# Reading a Nanobody's Interface with Ribosomal Protein bS20

The target is bS20, a bacterial protein of the small ribosomal subunit, where it binds 16S ribosomal RNA. The binder is a nanobody, a single antibody domain that reaches its target mainly through three loops, CDR1, CDR2 and CDR3.

Target sequence, bS20: MANHKSAAKRNRQSEVRRARNMHVRSTMRTLVKQVREAVTAENKELAQAAFEKAVPYISKTATKGIIHKATASRKISRLTKLINTLN

Starting nanobody: QVQLVESGGGLVQAGGSLRLSCAASGFTVSKYSLYWYRQAPGKEREWVAAILSGGGSTEYADSVKGRFTISRDNAKNTVYLQMNSLKPEDTAVYYCYVLLKRGYWGQGTQVTVSA

The two are predicted to dock like this:
């Protein structure tokens, strides 16, 4: 059985990592939502700005292992499809 | 008028390399983010790489990371995709894309990677 201090340290580090991951996922979801809201509002300039922020954030989220690798490319491709409806 | 023209595609053996070009007109490539996408037969078009406006930081889909490099030459108003260690799975039509007030695609260039 792991000693009490070692188990507590591992638990604390795991909780910090999980909180960071939740924050990154929440931020990614907010950036994606901003693209969708700009498209719904038919605001091309805002949609462009939101898309430019969302793409690198989604890519980096996958690089950090917070979302599955295939998920980032699919999410970016779907956002591209969405933004092109403004054309 | 905005135009993107891809070139450099072709037939190559697995493990080989190709360099794609996306010649842009009607806007300055350094001012906007540019993107490469690809579409394999029967599949949806998927994002591959991005070079961002301003400082030109780059992002890659995990399937190509470490093998592909996006870059630009501002003097030629052209964006490149250097593709190394090519695999049969990379076989697709490759498209350049820019989002200004609307999205613009090039005509695409075919890349075929044989086993």
């Amino acid at each position: 059985m792991a000693n009490h201090k070692s188990a507590a340290k591992r638990n604390r580090q795991s909780e910090v990592r999980r909180a960071r991951n939740m924050h990154v996922r929440s931020t990614m979801r907010t950036l994606v939502k901003q693209v969708r809201e700009a498209v719904t509002a038919e605001n091309k300039e805002l949609a462009q700005a939101a898309f430019e922020k969302a793409v690198p954030y989604i890519s980096k989220t996958a690089t950090k292992g917070i979302i599955h690798k295939a998920t980032a490319s699919r999410k970016i491709s779907r956002l591209t499809k969405l933004i092109n409806t403004l054309n | 008028q905005v135009q993107l023209v891809e070139s450099g595609g072709g037939l190559v053996q697995a493990g080989g390399s190709l360099r794609l070009s996306c010649a842009a007109s009607g806007f300055t490539v350094s001012k906007y983010s540019l993107y490469w996408y690809r579409q394999a037969p029967g599949k949806e078009r998927e994002w591959v790489a991005a070079i961002l406006s301003g400082g030109g930081s780059t992002e890659y889909a995990d399937s190509v990371k470490g093998r592909f490099t996006i870059s630009r030459d501002n003097a030629k108003n052209t964006v490149y995709l250097q593709m190394n260690s090519l695999k049969p799975e990379d076989t697709a039509v490759y498209y350049c894309y820019v989002l200004l007030k609307r999205g613009y695609w090039g005509q695409g260039t075919q890349v075929t990677v044989s086993a």

Residues are numbered sequentially along each chain as shown, not by an antibody numbering scheme. Every structure here is a model, and whether a swap strengthens, weakens or preserves binding is a computed judgement, not a measurement.

## The site

The target's surface is mostly helical, running from K44 to N84, with N87 in a loop beyond. It mixes greasy residues (F51, V55, P56, I76, I83) with polar ones (Q48, S59, T80, N84) and charged ones (E52, K60, K69).

In the starting model, the binder's Y35 (CDR1) lies against target F51 and V55. In CDR2, L52 touches P56, while E59 pairs with K60 and hydrogen-bonds to S59. In CDR3, L99 sits among Q48, F51 and I83, Y97 meets T80 and N84, and G103 hydrogen-bonds to N87 through its backbone. Framework residues W47, Y37, D62, K65 and W105 fill in the edge.

## CDR1 and CDR3 against the helices

Problem: I'm planning to introduce S33→D and Y35→D, both in CDR1. What happens to binding?

Solution: Binding is predicted to decrease sharply, so the starting design remains the running best. S33 had touched E52, and Y35 had covered F51 and V55. With both changed, the model no longer places the interface reliably. A likely reason is charge: two acids now face a greasy patch and an acidic E52. The pair was tested together, so the blame can't be divided.

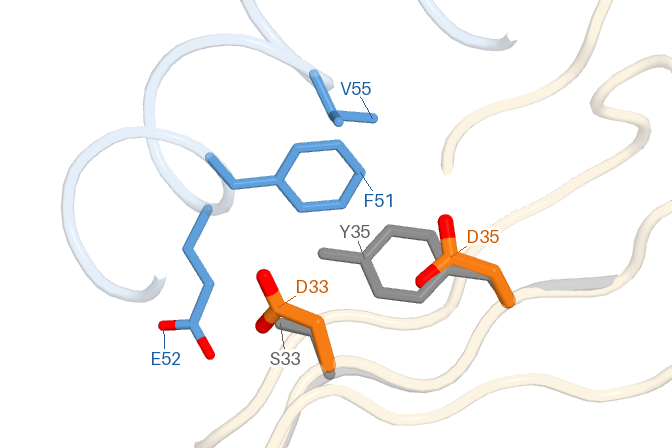
S33→D and Y35→D near target F51, E52 and V55, laid onto the earlier pose, with old side chains gray, new ones orange and target residues blue. The close-ups each come from a single predicted structure, whose polar contacts are dashed; the text goes by what most predictions agree on, which may be fewer bonds.

Problem: Would L99→P and K101→V, both in CDR3, make the binder better?

Solution: Probably not; the design is predicted to be much worse, and the running best stands. L99 had nestled against Q48, F51 and I83, with a backbone hydrogen bond to Q48; K101 only grazed K44 and E45. The new pose is not trustworthy. Proline has no backbone N–H to offer and stiffens a loop, which may be part of the trouble, though K101→V came along too.

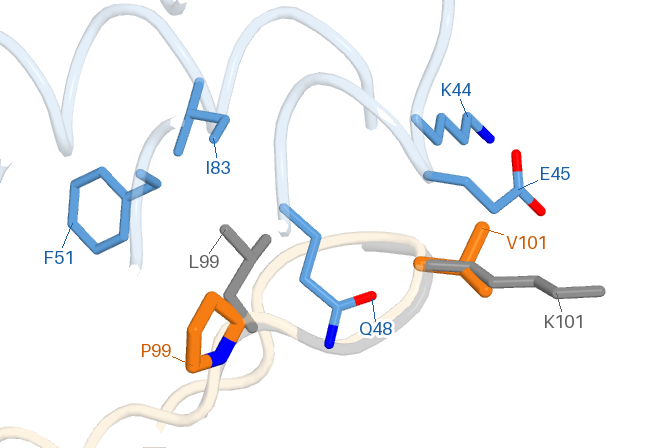
L99→P and K101→V laid onto the earlier pose, near target K44, E45, Q48, F51 and I83.

## CDR2 and its surroundings

Problem: Does S53→K, in CDR2, reduce the binder's affinity for the target?

Solution: No, predicted affinity seems to increase, and this design becomes the running best. S53 had made only slight contact with E52. K53 lies against E52 and forms a salt bridge with it. The swap is alone here, so the gain belongs to it, and the pairing of opposite charges probably explains it.

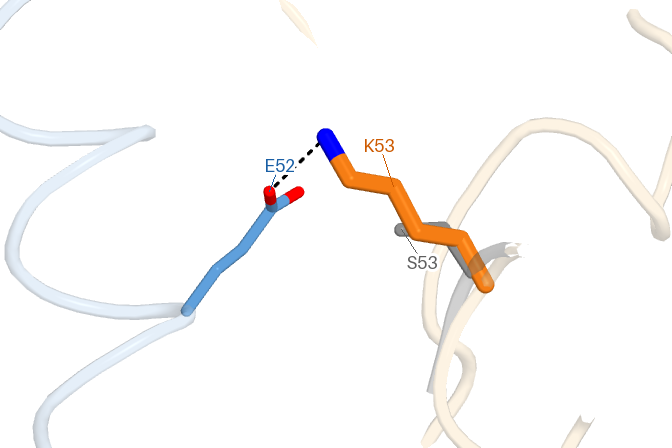
S53→K beside target E52.

Problem: Do L52→S, in CDR2, and G103→F, in CDR3, impair binding of this binder to the target?

Solution: Yes, binding is predicted to be impaired, and the K53 design stays in front. S52 loses the touch on P56 that L52 had. F103 keeps the backbone hydrogen bond to N87 and adds contact with N84, while S33 and W47 also gain contacts. More contact does not mean a better design here. Serine is too small and polar to replace leucine's greasy surface, which may contribute, but the two swaps aren't separated.

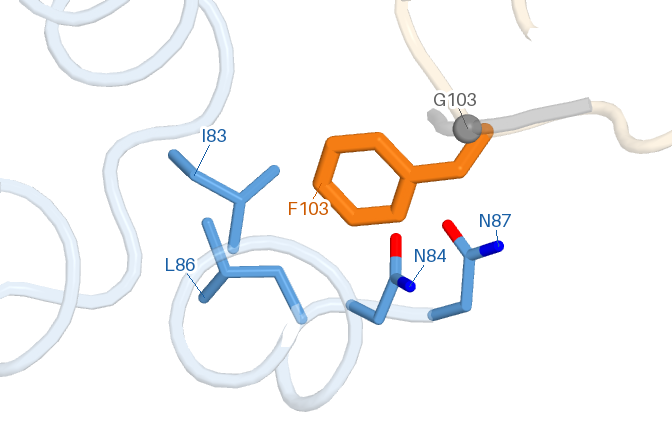
G103→F near target I83, N84, L86 and N87.

Problem: True or false: Y35→R, in CDR1, with E59→M, in CDR2, would boost the binder's affinity for the target.

Solution: False; predicted affinity goes down by a wide margin, and the running best is unchanged. Y35 had covered F51 and V55, and E59 had held S59 and K60 by a hydrogen bond and a salt bridge. Neither new side chain gets a dependable position. Methionine cannot replace E59's charge, and arginine brings charge to a greasy patch; either could matter.

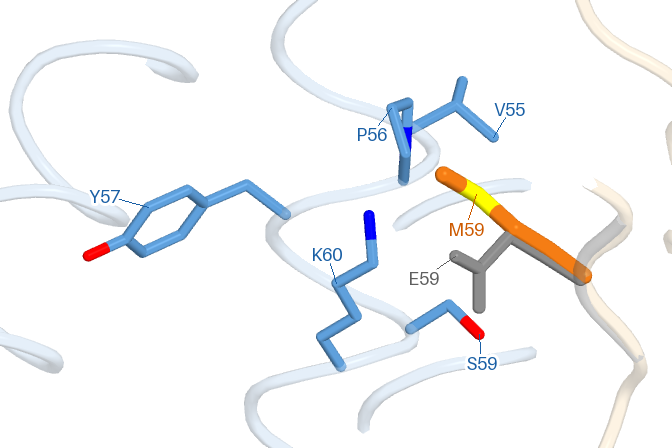
E59→M laid onto the earlier pose, near target V55, P56, Y57, S59 and K60.

## CDR3 and CDR1 once more

Problem: I'm planning to introduce L99→F and G103→H, both in CDR3. What happens to binding?

Solution: Binding is predicted to decrease, and the running best holds. F99 keeps its backbone hydrogen bond to Q48 and its contact with I83, but loses F51. H103 gains contact with N84 and N87, yet the backbone hydrogen bond to N87 disappears, and nearby Y97 no longer touches N84. The larger side chains probably disturb a close fit, though which one does more is unclear.

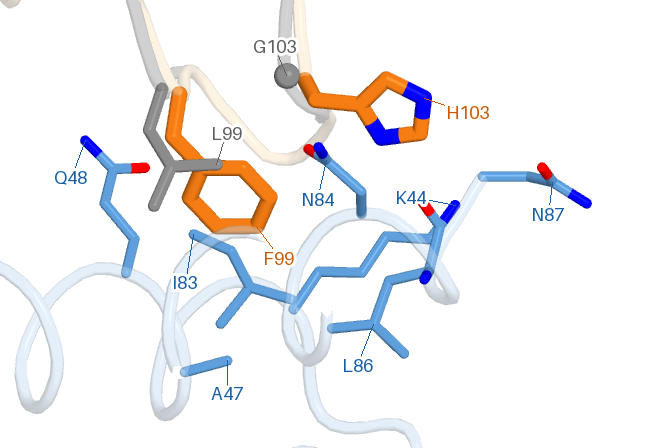
L99→F and G103→H near target K44, A47, Q48, I83, N84, L86 and N87.

Problem: Would S33→I, in CDR1, and L100→S, in CDR3, make the binder better?

Solution: Probably not; it is predicted to look much worse, so nothing is carried forward. I33 actually touches E52 more than S33 did, and position 100 only brushes Q48 before and after. The contacts don't account for so large a drop. Isoleucine does offer a charged glutamate nothing polar, a possible but partial reason.

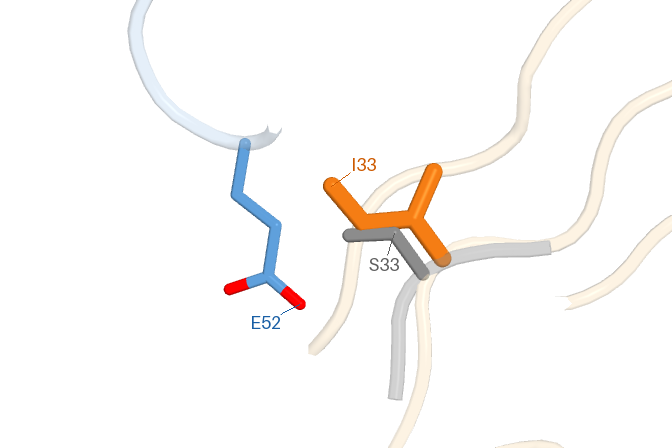
S33→I beside target E52.

Problem: Do S33→I and Y35→F, both in CDR1, reduce the binder's affinity for the target?

Solution: Yes, predicted affinity seems to decrease, and by a lot; the K53 design is still the running best. The modelled interface is no longer reliable around F51, V55 and E52. Y35→F removes only a hydroxyl, so that group may matter, but S33→I is present as well and could be responsible.

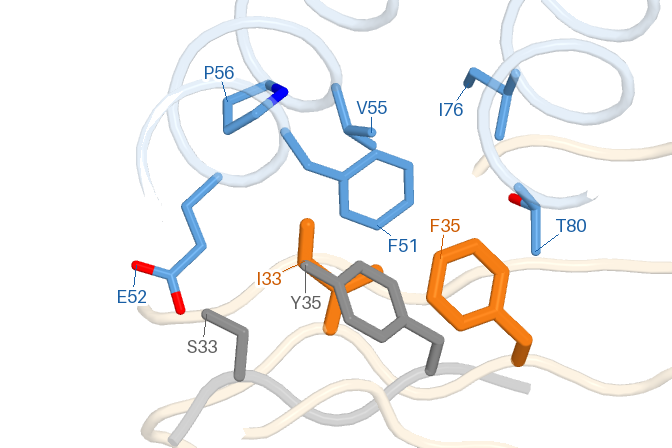
S33→I and Y35→F near target F51, E52, V55, P56, I76 and T80.

Problem: Do L52→M and S57→R, both in CDR2, impair binding of this binder to the target?

Solution: No, together they are predicted to improve binding, and the design carrying both becomes the running best. L52 had touched P56 alone; M52 reaches E52 as well. S57 had no steady contact, and R57 lightly meets P56 and K60. E59 gives up its contact and salt bridge with K60, so the gain outweighs a real loss. Methionine's long, flexible side chain may help, but the share due to each swap is unknown.

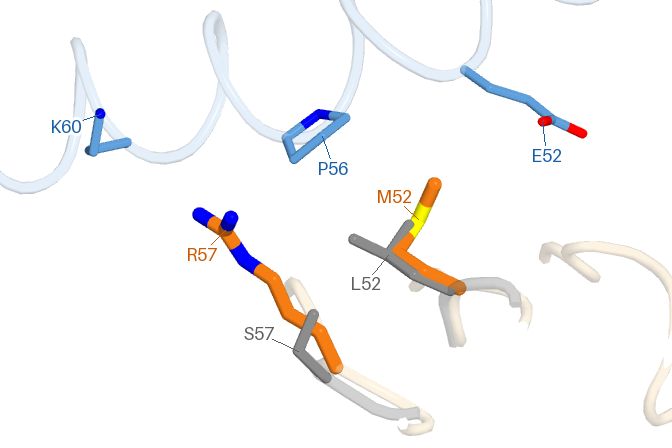
L52→M and S57→R near target E52, P56 and K60.

## The CDR1 patch beside F51 and V55

Problem: True or false: S33→Y with Y35→W would boost the binder's affinity for the target.

Solution: False; predicted affinity goes down steeply, and the running best stays put. Tryptophan is aromatic like Y35, but the pair leaves the model unsure of the contacts with E52, F51 and V55. Both new side chains are larger than the old, so crowding is a reasonable guess.

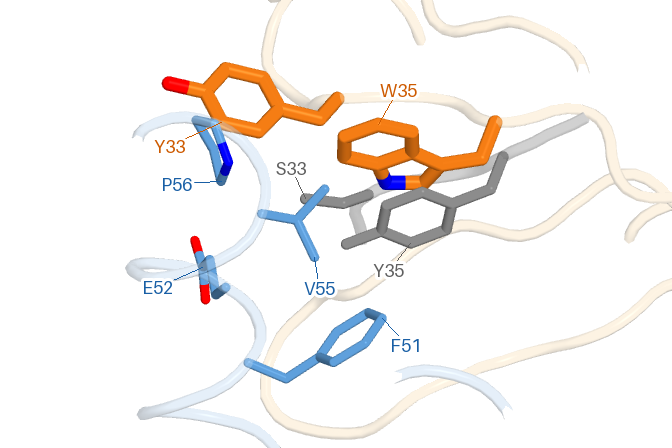
S33→Y and Y35→W near target F51, E52, V55 and P56.

Problem: I'm planning to introduce S33→R, in CDR1, and L100→G, in CDR3. What happens to binding?

Solution: Binding is predicted to decrease greatly, and neither swap is kept. S33 and L100 had made only light contact, with E52 and Q48 respectively, and neither replacement is placed with any certainty. An arginine near E52 might look attractive on charge alone, yet it does not rescue this pair. The contacts give no clear reason.

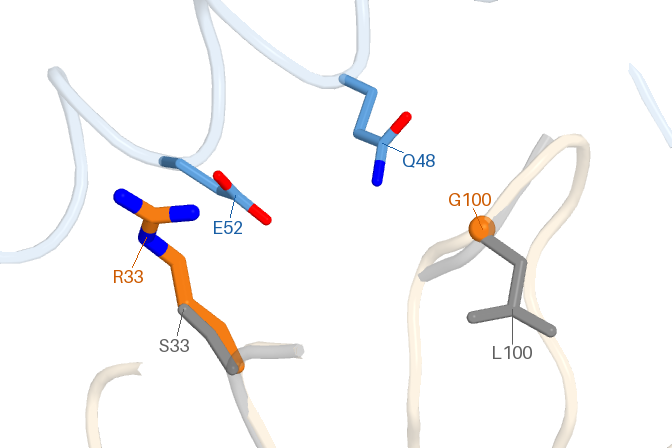
S33→R and L100→G laid onto the earlier pose, near target Q48 and E52.

Problem: Would S33→Y and Y35→M, both in CDR1, make the binder better?

Solution: Probably not; the prediction is far worse, and the running best survives. Y35's contacts with F51 and V55 can no longer be relied on. Methionine is greasy but lacks the aromatic ring and hydroxyl of tyrosine, which may be costly, while S33→Y remains a second suspect.

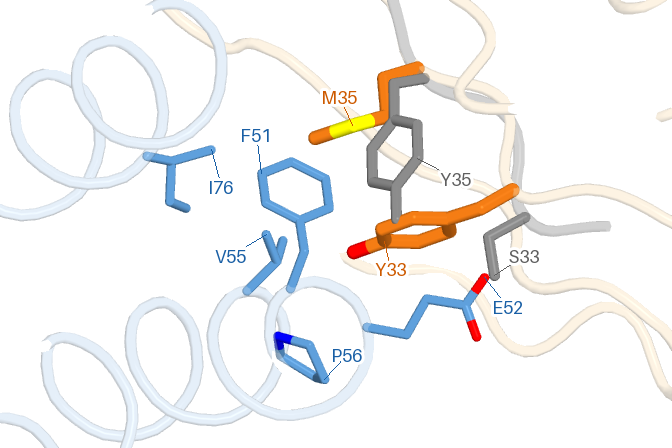
S33→Y and Y35→M near target F51, E52, V55, P56 and I76.

## Y97 and the T80–N84 stretch

Problem: Does Y97→Q, in CDR3, reduce the binder's affinity for the target?

Solution: Yes, predicted affinity seems to decrease heavily, and Y97 stays in the running best. It had lain against T80 and N84 and hydrogen-bonded to N84. This swap stands alone, so the drop is its own. Glutamine can still hydrogen-bond but has no aromatic ring, suggesting that polarity alone isn't enough.

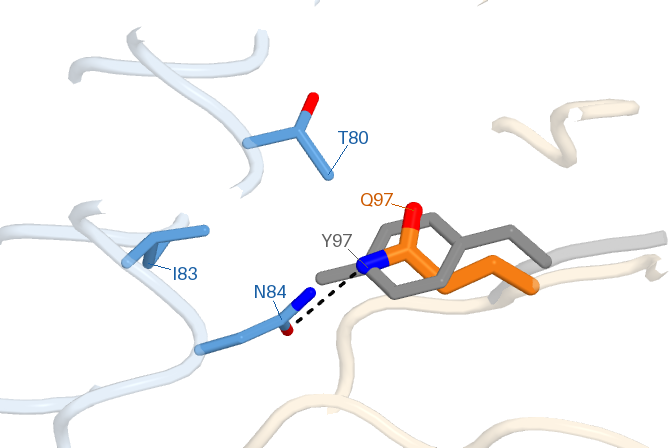
Y97→Q near target T80, I83 and N84.

Problem: Do Y97→V and G103→R, both in CDR3, impair binding of this binder to the target?

Solution: Yes, binding is predicted to be badly impaired, and the running best is retained. Y97's contacts with T80 and N84 and G103's backbone hydrogen bond to N87 are both lost from any pose worth trusting. Valine has neither ring nor hydroxyl, a plausible cause, but the arginine may add to the harm.

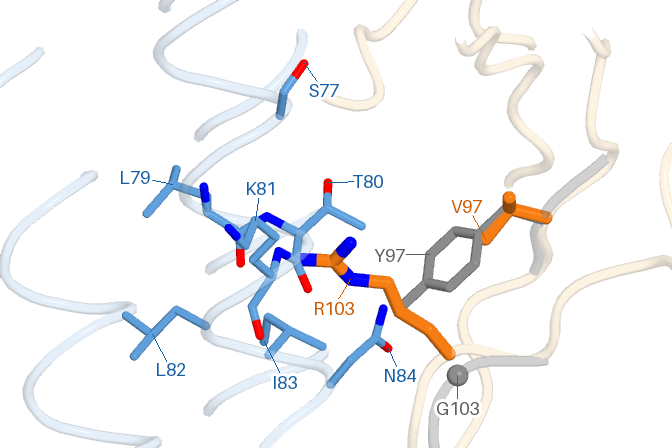
Y97→V and G103→R laid onto the earlier pose, near target S77, L79, T80, K81, L82, I83 and N84.

## The outer loops and the end of CDR3

Problem: True or false: G54→K, in CDR2, would boost the binder's affinity for the target.

Solution: False; predicted affinity stays level, and the running best is kept. Neither G54 nor K54 has a lasting contact with the target. A charge that meets no partner probably has little to add.

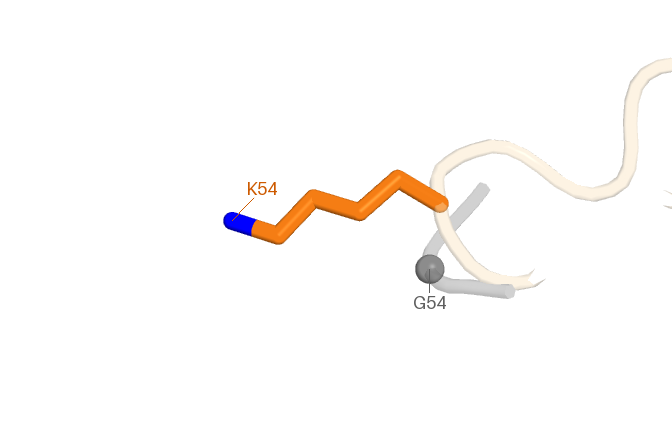
G54→K, with no target residue close enough to be drawn.

Problem: I'm planning to introduce Y32→E, in CDR1, and K101→G, in CDR3. What happens to binding?

Solution: Binding is predicted to increase, and this design becomes the running best. The contacts are mixed. E32 sits near E52, a like charge that should not help, and K101's salt bridge with E45 is gone. In return, G101 makes a backbone hydrogen bond to Q48, and R57 settles against P56. The new hydrogen bond may underlie the gain, but the swaps were not tested apart.

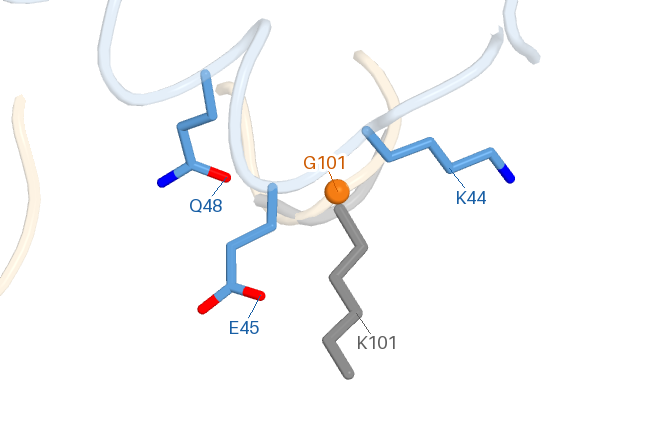
K101→G near target K44, E45 and Q48.

Problem: Would R102→T, in CDR3, make the binder better?

Solution: Probably not; it is predicted to look unchanged, so R102 remains. T102 still touches N87 and adds a hydrogen bond to K44. Threonine is shorter and uncharged, so the arginine's charge seems not to be essential.

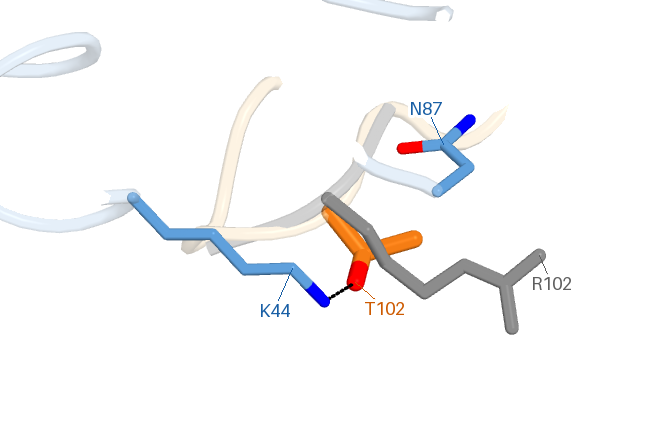
R102→T near target K44 and N87.

Problem: Does G103→V, in CDR3, reduce the binder's affinity for the target?

Solution: Yes, predicted affinity seems to decrease, and glycine stays in the running best. V103 keeps the backbone hydrogen bond to N87 and gains contact with I83 and N84. However, Y97 loses its contact with N84, and R102 its contact with N87. This lone swap suggests that even a modest side chain pushes better-placed neighbours aside.

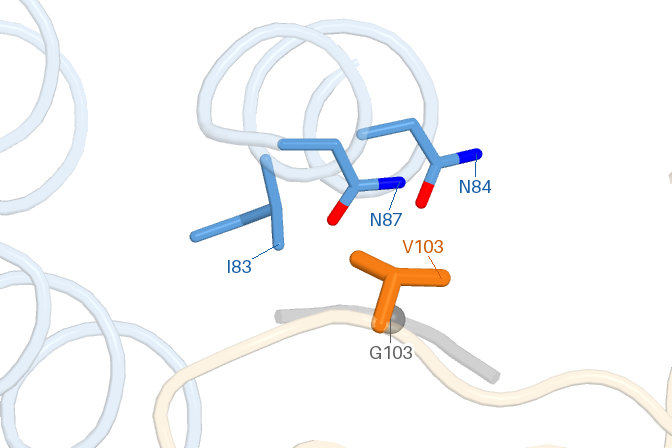
G103→V near target I83, N84 and N87.

Problem: Does R102→K, in CDR3, impair binding of this binder to the target?

Solution: No; binding is predicted to be left intact, and the running best does not change. K102 touches N87 just as R102 did. The two side chains are both long and positively charged, which fits the level result.

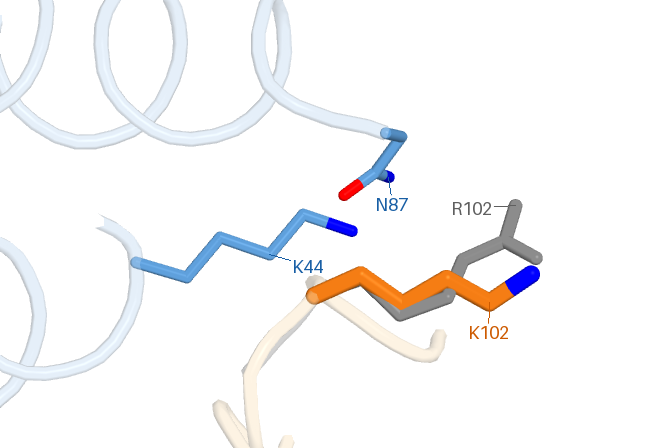
R102→K near target K44 and N87.

## The best design and what this target wants

The overall best is the design carrying Y32→E, L52→M, S53→K, S57→R and K101→G. It is predicted to be far better than the start, with a confidently modelled interface.

Final nanobody: QVQLVESGGGLVQAGGSLRLSCAASGFTVSKESLYWYRQAPGKEREWVAAIMKGGGRTEYADSVKGRFTISRDNAKNTVYLQMNSLKPEDTAVYYCYVLLGRGYWGQGTQVTVSA

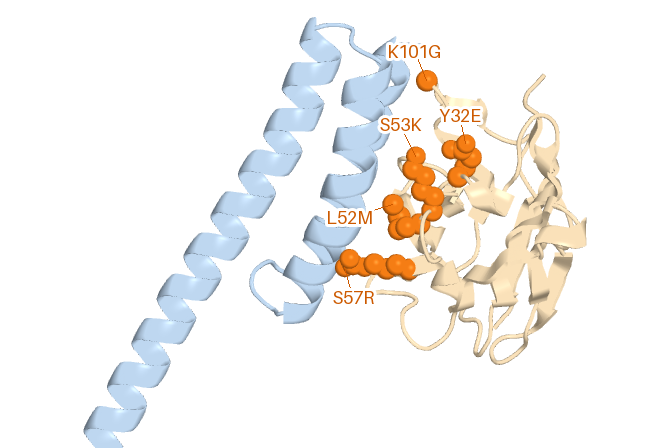
The whole final complex, with the target pale blue, the binder pale orange, and the side chains that differ from the start shown as orange spheres.

The predictions favor an aromatic, hydroxyl-bearing side chain at two places. Y97 meets T80 and N84, and replacing it with glutamine alone costs a great deal. Y35 covers F51 and V55; aspartate, arginine, phenylalanine, tryptophan and methionine all accompany large losses there, though always with a second swap. S33 is similar: every design that changes it falls far behind, but never by that change alone.

At CDR2, the clearest gain is a positive charge at position 53, facing E52. A long, greasy side chain at position 52, against P56, also looks suitable, with methionine favored alongside R57. E59 is worth keeping for its hydrogen bond to S59, though its one replacement came with a change at Y35.

In CDR3, the predictions favor leucine at 99, between Q48, F51 and I83, and glycine at 103, beside N87. Valine alone at 103 is worse, and bulkier residues there appear only in losing pairs. Glycine at 101 is promising, but was tested only with E32. Position 102 tolerates arginine, lysine or threonine, and position 54 gains nothing from a lysine.

What to avoid, then, is acid against the F51–V55 patch, bulk at G103, and judging a swap by its number of contacts: several designs gain contacts and still look worse.